# Fitting a helical minibinder to a cupin surface

The surface this binder covers is mostly loops and short stretches of strand, with exposed tyrosines and an isoleucine set among polar and charged side chains. It belongs to a cupin type-2 domain-containing protein from Chloroflexota, and our sequence may be just one domain of it. The binder has 74 residues and four helices.

Target: MGTIHHQLNAAGTWDYATVKAHVYEGGAAPGAVRRILIGRDEGAQDFVIRYFTIPPGGHSSYESHAHPHGVVIVHGGGQVLLGDTWHSIGIGDAVFIEPNEIHQFKALPDQPLGFICVIPPKKENAPPQP

Starting binder: QLAHLSPDERLAARLRAFQANGSNPNPPSVEQRAALGRILNEAAVEVLGPDAEVMDMAEILEELERRRRERAAQ

This is the structural model for those sequences.
Amino acid sequence: MGTIHHQLNAAGTWDYATVKAHVYEGGAAPGAVRRILIGRDEGAQDFVIRYFTIPPGGHSSYESHAHPHGVVIVHGGGQVLLGDTWHSIGIGDAVFIEPNEIHQFKALPDQPLGFICVIPPKKENAPPQP
Amino acid sequence: QLAHLSPDERLAARLRAFQANGSNPNPPSVEQRAALGRILNEAAVEVLGPDAEVMDMAEILEELERRRRERAAQ
């Protein structure tokens, strides 16, 4: 049987009693929060669905990864860096981040930025190699 | 400069320098940054093990700090 994580808040950013929040500490992504909504704990083997929030005026870490990211903006607005170029983003926008592409998200000064991020699973979830 | 540091400390210093590109008005080329990102992600696996493949660089920095604190407490 599948799993449901019920969203608790009537307005604003989302919260879930049944999903742990990872609050980023230190300077790389201060005050950002990540939740793995669907992944290994739910039995998903082919994707991970994560929910991120970035506080007003905040940013995510400066990143590149071998895996791609599929992103949909669900709260507020801000900017995303793709390679060398910053792009304005808002609710409903979809962002594809290529493998190894430099990226970072920034929230607007006066509202949070929230997004859903879909990535492939960990390598340990991949089929064994011959 | 980094030769006297542990592997954890060297990785943390390099990751923090990489993070600074987010506010650098004159960064290295995008190709140079992408290549460095791959090197740092690979180094993270060598230092922290395969679980680092699914961590972002902020999480890697947090884990390095946690390990530093555990060593200081022993």

Every structure and binding change here comes from computer modelling, with nothing measured. A script picks the substitutions, and each mutant is compared with the template, the best design so far. Residues belong to the binder unless marked as the target's.

## The patch around target Y62 and I102

Does G22A+V30L make this a better binder? G22, on helix 1, only grazes the target near Y62. V30, on helix 2, rests against target G83 and D84.

Prediction: yes, it does, and this mutant becomes the template. A22 settles against target Y62, while L30 keeps target G83 and trades D84 for I102. Both add nonpolar surface beside nonpolar partners, so either could be responsible.

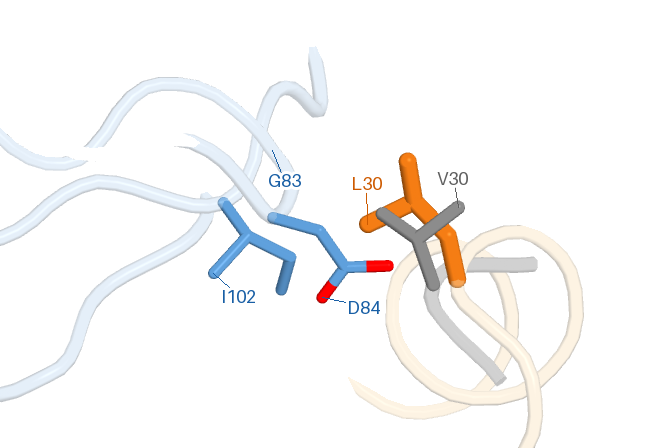
V30L beside target G83, D84 and I102, with the old side chain gray, the new one orange and target residues blue. The close-ups each come from a single predicted structure, whose polar contacts are dashed; only those that persist from model to model count as bonds in the text.

Is F18E+N21E+E42Q+E59N a stronger binder? F18 lies against target Y62, E63 and I102, and N21 against Y62. E42 has no steady partner. E59, on helix 4, hydrogen-bonds to target Y24 and forms a salt bridge with target R34.

Prediction: no, it's much weaker, and the model cannot place it reliably. Swapping an aromatic ring for a negative charge beside target E63 is a plausible cause, as is removing the salt bridge.

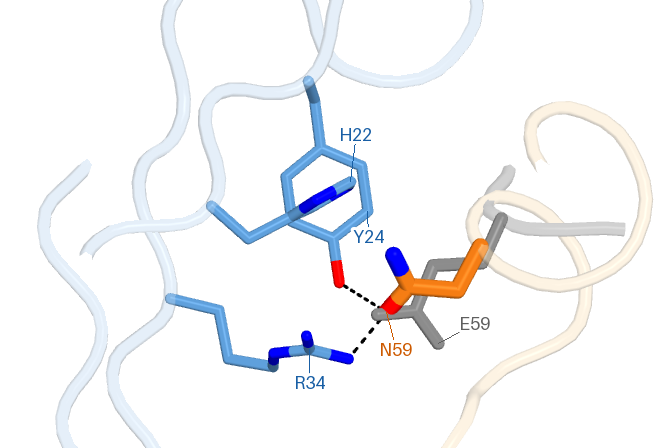
E59N with target H22, Y24 and R34.

Which tag fits A22R+R33H+N41S+D56N: better, worse or tie? A22 touches target Y62. R33 hydrogen-bonds to that tyrosine, pairs with target D84 and leans on I102. N41 bonds to the backbone of target S64. D56, in the loop before helix 4, bonds to target Y24 and sits near the like-charged E63.

Prediction: worse, by far. R22 and N56 keep their partners, but H33 retains only target I102, S41 loses hold, and Q19 and N21 leave target Y62. A34 gains contact with target N100. The shorter side chains at 33 and 41 probably cost more than any charge relief at 56 returns.

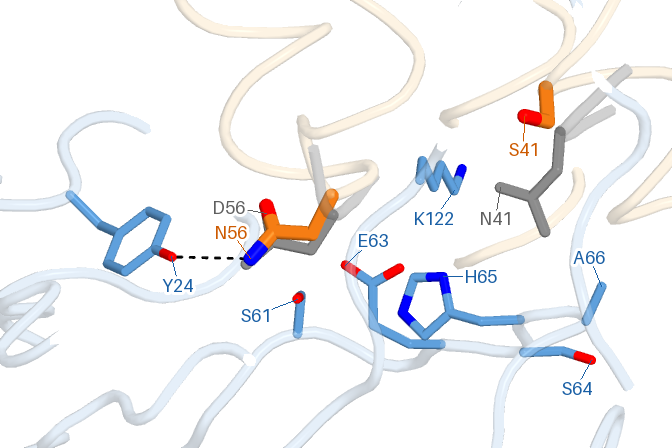
D56N and N41S with target Y24, E63 and S64.

Does F18Y+Q19A+N21S+M55I improve the binder? F18, Q19 and N21 all surround target Y62, with Q19 hydrogen-bonding to its backbone. M55 just brushes target H65.

Prediction: no, it's far worse, with no dependable docking. Alanine cannot make Q19's side-chain hydrogen bond, and the hold on target Y62 may suffer from being altered on several sides at once.

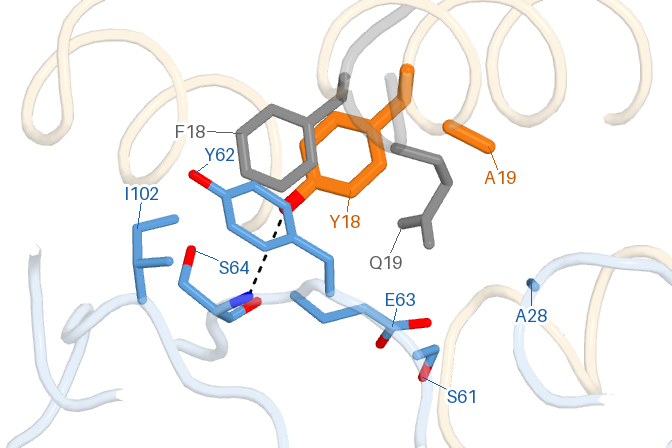
F18Y and Q19A around target A28, Y62, E63 and I102.

## Helices 2 to 4, from target Y24 to K122

Is M57I+E62P a stronger binder? On helix 4, M57 lies against target E63 and hydrogen-bonds to it through its own backbone. E62 rests on target Y24 and bonds to target H22 and the backbone of E25.

Prediction: no, it's much weaker. I57 preserves the contacts with target E63, and D51 gains target K122, but P62 merely skims target E25. Proline cannot replace glutamate's hydrogen bonds and may distort the helix, making it the likelier culprit.

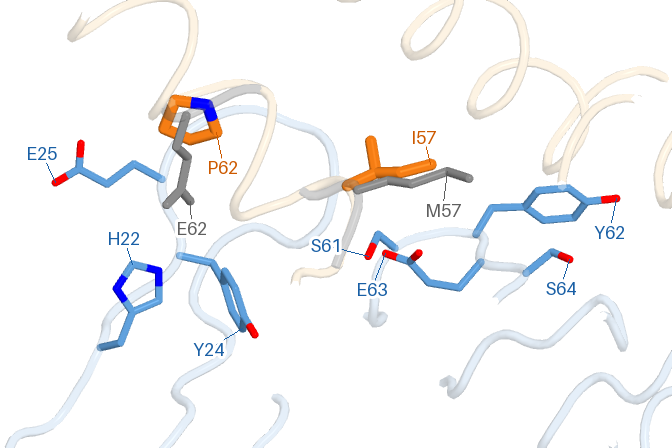
M57I and E62P with target H22, Y24, E25 and E63.

Is L30I+R33Q+D56G+E59A better, worse or a tie? L30 covers target G83 and I102. R33 and E59 form salt bridges with target D84 and R34 respectively, and D56 bonds to target Y24.

Prediction: far worse. I30 keeps its partners and adds target D84, Q33 still bonds to target Y62, and A59 still touches target Y24. However, the salt bridges are gone and G56 hardly meets the target, which suggests that packing cannot make up for these polar links.

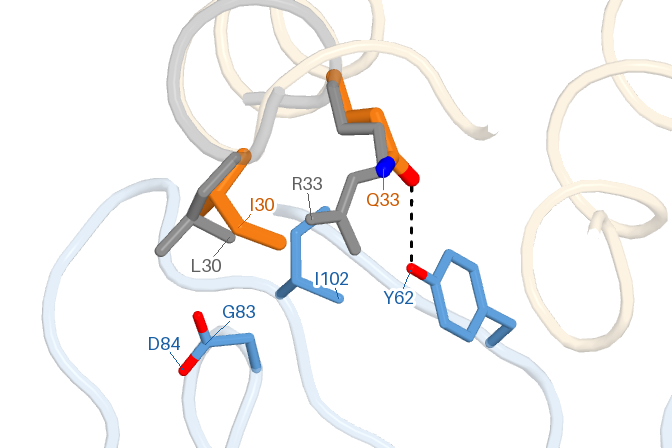
L30I and R33Q with target Y62, G83, D84 and I102.

Does A13V+A34Q+V54K+I60R make a better binder? A13 and I60 have no steady target contact. A34, on helix 2, falls just short of target S64, N100 and I102, and V54, on helix 3, grazes target P121.

Prediction: yes, it does, and all four substitutions enter the template. Q34 reaches target N100 and I102 and hydrogen-bonds to the I102 backbone. K54 lies along target K122, though near the like-charged R40, while V13 and R60 stay out of contact. Glutamine's reach and amide group offer the clearest explanation, but this mutant does not isolate them.

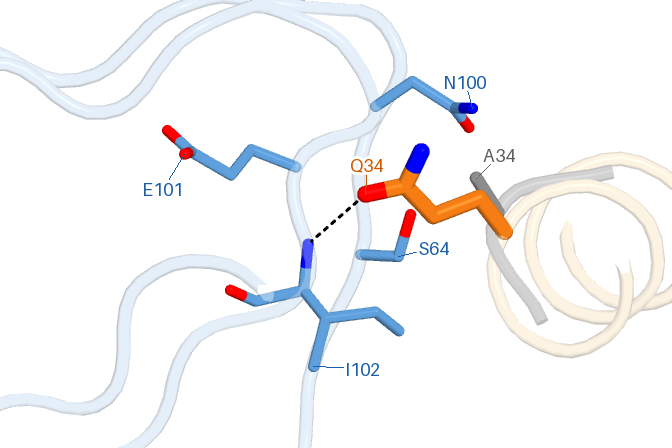
A34Q with target S64, N100, E101 and I102.

Is F18L+Q19M+A22I+K54M a stronger binder? F18, Q19 and A22 cluster on target Y62, with F18 extending to target E63 and I102. K54 sits by target K122 and R40.

Prediction: no, it's far weaker. M54 nestles against target I119, P121 and K122, and D51 gains a salt bridge to K122. But L18, M19 and I22 touch only target Y62, the backbone hydrogen bond from 19 disappears, N21 leaves Y62 and R33 leaves target I102. Those losses seem to outweigh the gains around helix 3.

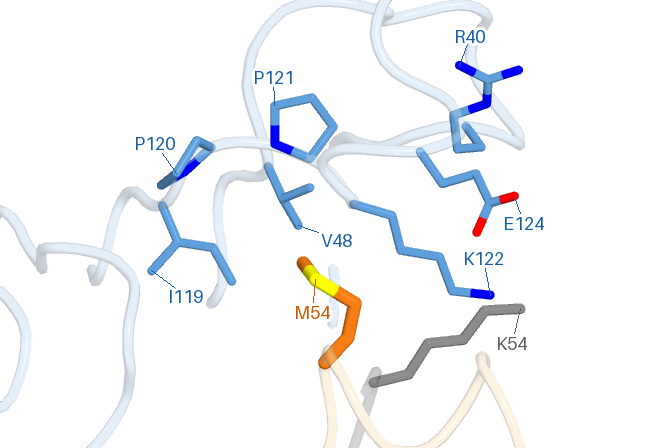
K54M among target R40, I119, P121 and K122.

## The target loops carrying E63 and N100

Which tag suits Q34H+M57A: better, worse or tie? Q34 contacts target N100 and bonds to the backbone of target I102. M57 meets target E63 with both side chain and backbone.

Prediction: much worse. H34 touches target I102 without the hydrogen bond, and A57 keeps only its backbone bond. F18 also slips off target E63, and Q19 off target A28. A rigid ring at 34 and a short side chain at 57 may each loosen the fit.

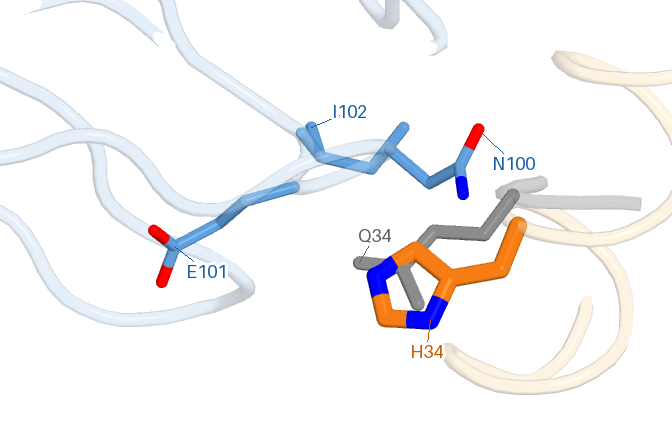
Q34H with target N100, E101 and I102.

Does Q19V+A22F+D56N+E62Q improve the binder? Q19 bonds to the backbone of target Y62, and A22 touches the same residue. D56 and E62 both contact target Y24, with E62 also bonding to target H22 and E25.

Prediction: no, it's far worse, and no trustworthy complex emerges. Valine removes a hydrogen-bonding group, and phenylalanine may crowd target Y62. The milder acid-to-amide swaps could also contribute.

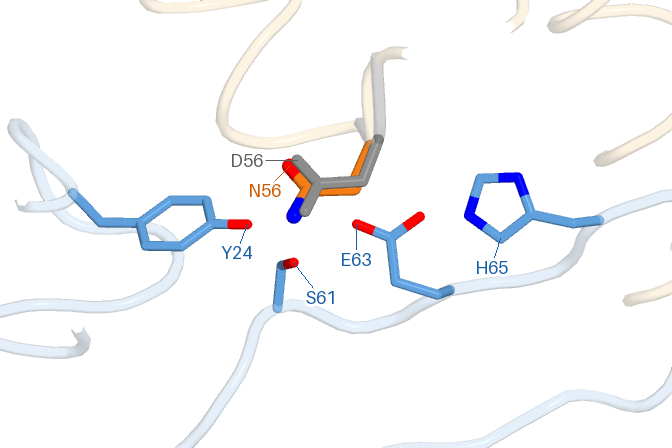
D56N, overlaid on the template's pose, with target Y24, S61, E63 and H65.

Is F18Q+M57Q a stronger binder? F18 spans target Y62, E63 and I102, and M57 also lies against target E63.

Prediction: no, it's much weaker. Q57 keeps methionine's contacts, but Q18 only brushes target Y62. L30 shifts from target I102 to D84, and Q34 loses its backbone hydrogen bond. This suggests that the phenyl ring helps seat helix 2 as well as helix 1.

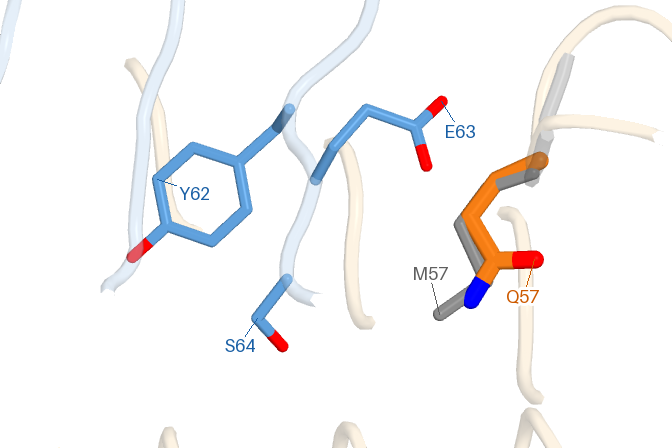
M57Q with target Y62, E63 and S64.

Is F18I+R33K better, worse or a tie? F18 and R33 both contact target Y62 and I102, and R33 also pairs with target D84.

Prediction: far worse, with the binder's position left uncertain. Isoleucine stays hydrophobic and lysine stays positive, so shape probably matters. Neither has the broad, flat group of the residue it replaces.

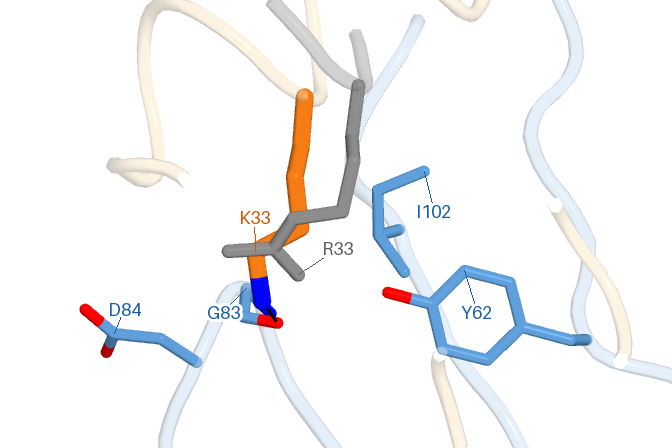
R33K with target Y62, G83, D84 and I102.

## Around target S64 and the rim of the site

Does G37H+N41M+M57W+E59N make a better binder? G37 lies close to target S64, whose backbone bonds to N41. M57 rests on target E63, and E59 pairs with target R34.

Prediction: no, a far worse one, which the model cannot dock convincingly. Bulky rings at 37 and 57 may crowd the target's loop, while M41 and N59 give up hydrogen-bonding ability and charge, respectively.

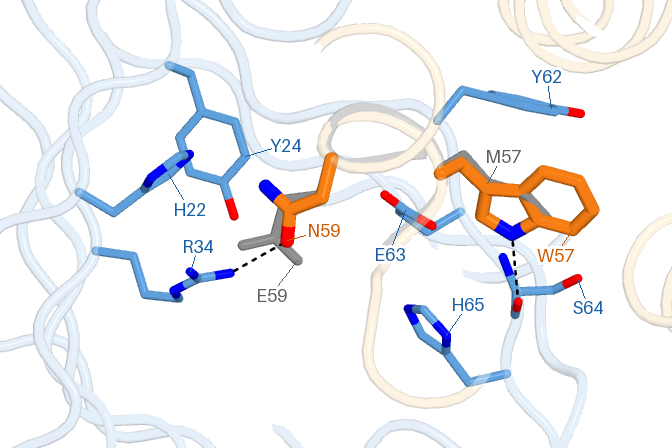
M57W and E59N with target Y24, R34, E63 and S64.

Is G37S+E53L a stronger binder? G37 makes only glancing contact with target S64, and E53, on helix 3, lies against target K123.

Prediction: no, it's weaker. S37 gains a hydrogen bond to the backbone of target S64, and L53 moves to target E124. Meanwhile, F18 loses target E63 and I102, and Q34's backbone bond switches from target I102 to N100. Even serine may nudge helix 2 out of place, though losing an acid beside a lysine could also matter.

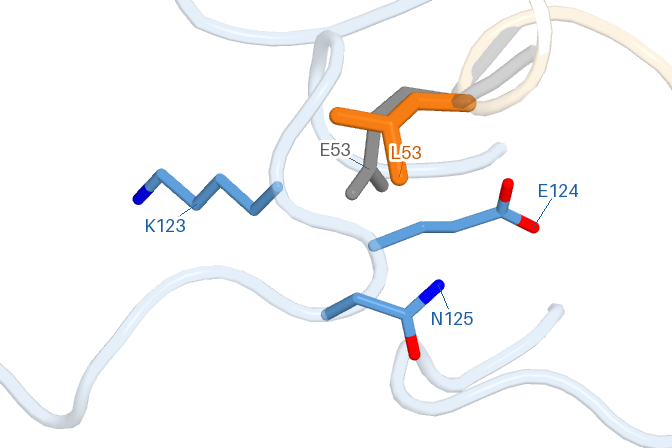
E53L with target K123, E124 and N125.

Which tag fits Q19Y+Q34A: better, worse or tie? Q19 touches target A28 and bonds to the backbone of target Y62. Q34 bonds to the backbone of target I102.

Prediction: worse, by a wide margin. Y19 still touches target A28 and Y62, but without the hydrogen bond, and A34 scarcely reaches the target. Both glutamines seem valuable for engaging exposed backbone, although their shares cannot be separated.

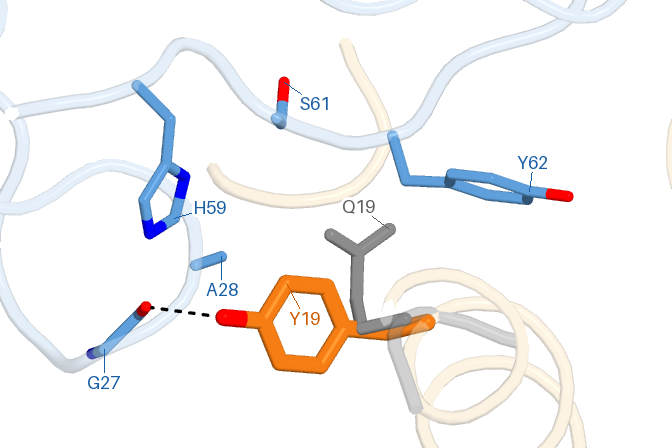
Q19Y with target A28, S61 and Y62.

Does F18L+L30A+A58P+E62D improve the binder? F18 and L30 both cover target I102. A58 and E62 rest on target Y24, with E62 also bonding to target H22 and E25.

Prediction: no, it's far worse, with no reliable binding arrangement. Smaller side chains probably uncover target I102, while proline and the shorter aspartate may unsettle helix 4.

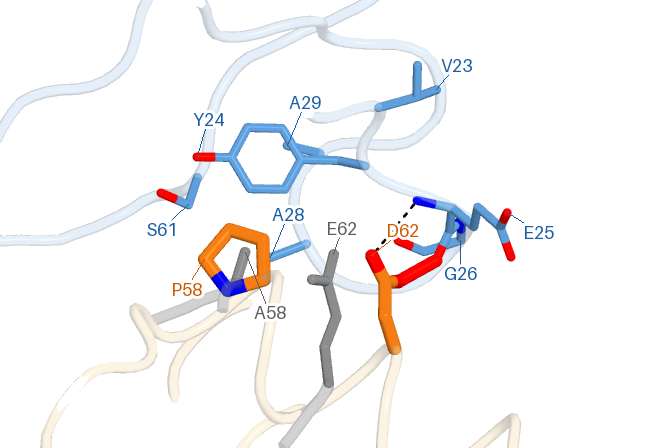
A58P and E62D with target Y24, E25 and A28.

Is R33H+E53I+K54R+L61G a stronger binder? R33 links target Y62, D84 and I102. E53 and K54 lie against target K123 and K122 respectively, and L61 grazes target A28.

Prediction: no, it's much weaker. H33 bonds to target Y62 but forms no salt bridge, and L30 and Q34 both leave target I102. R54 touches target K122 and A126, while I53 and G61 offer little contact. Losing arginine's reach and charge is a likely cause, and glycine may also weaken helix 4.

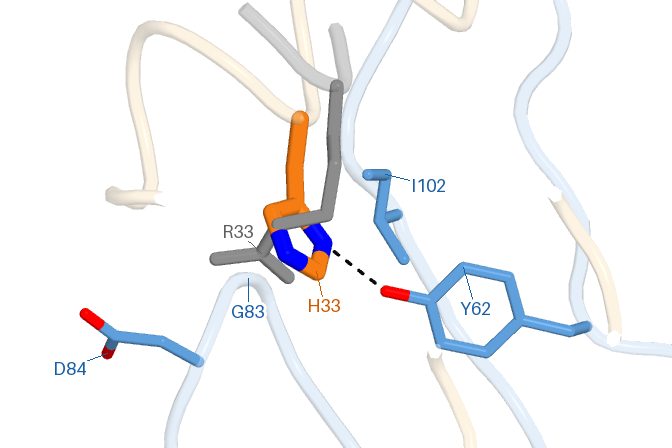
R33H with target Y62, G83, D84 and I102.

## What this target wants from a binder

The best design carries A13V+G22A+V30L+A34Q+V54K+I60R. It is predicted to bind far better than the starting design, with a confidently modelled interface.

Final binder: QLAHLSPDERLAVRLRAFQANASNPNPPSLEQRQALGRILNEAAVEVLGPDAEKMDMAERLEELERRRRERAAQ

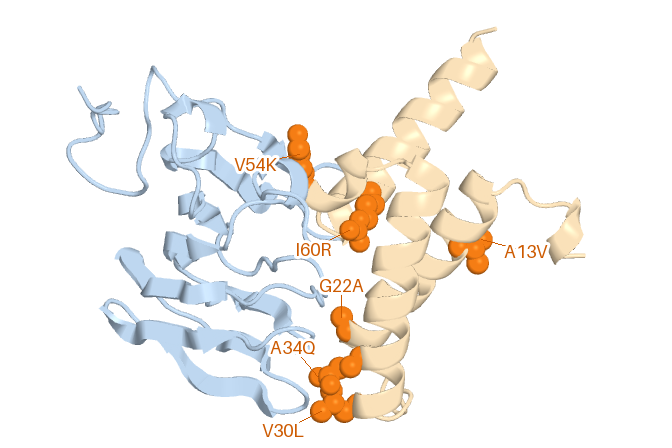
The final complex, with the target pale blue, the binder pale orange and side chains that differ from the start as orange spheres.

The predictions favor a close fit around target Y62 and I102: phenylalanine at 18, a small alanine at 22 and leucine at 30. Arginine at 33 ties this patch to target D84. Amide side chains at 19, 34 and 41 suit the exposed backbone of target Y62, I102 and S64, and glycine at 37 appears to leave useful room.

Around target Y24, the predictions favor acids at 56, 59 and 62, which supply hydrogen bonds and the salt bridge to target R34. Alongside them, A58 touches that tyrosine and M57 lies against target E63.

They argue against replacing F18 or R33 even with similar residues, exchanging the backbone-binding amides for hydrophobic side chains, and putting proline or glycine in helix 4. Because every mutant combines substitutions, these preferences are inferred from recurring patterns, and no single substitution has been tested alone.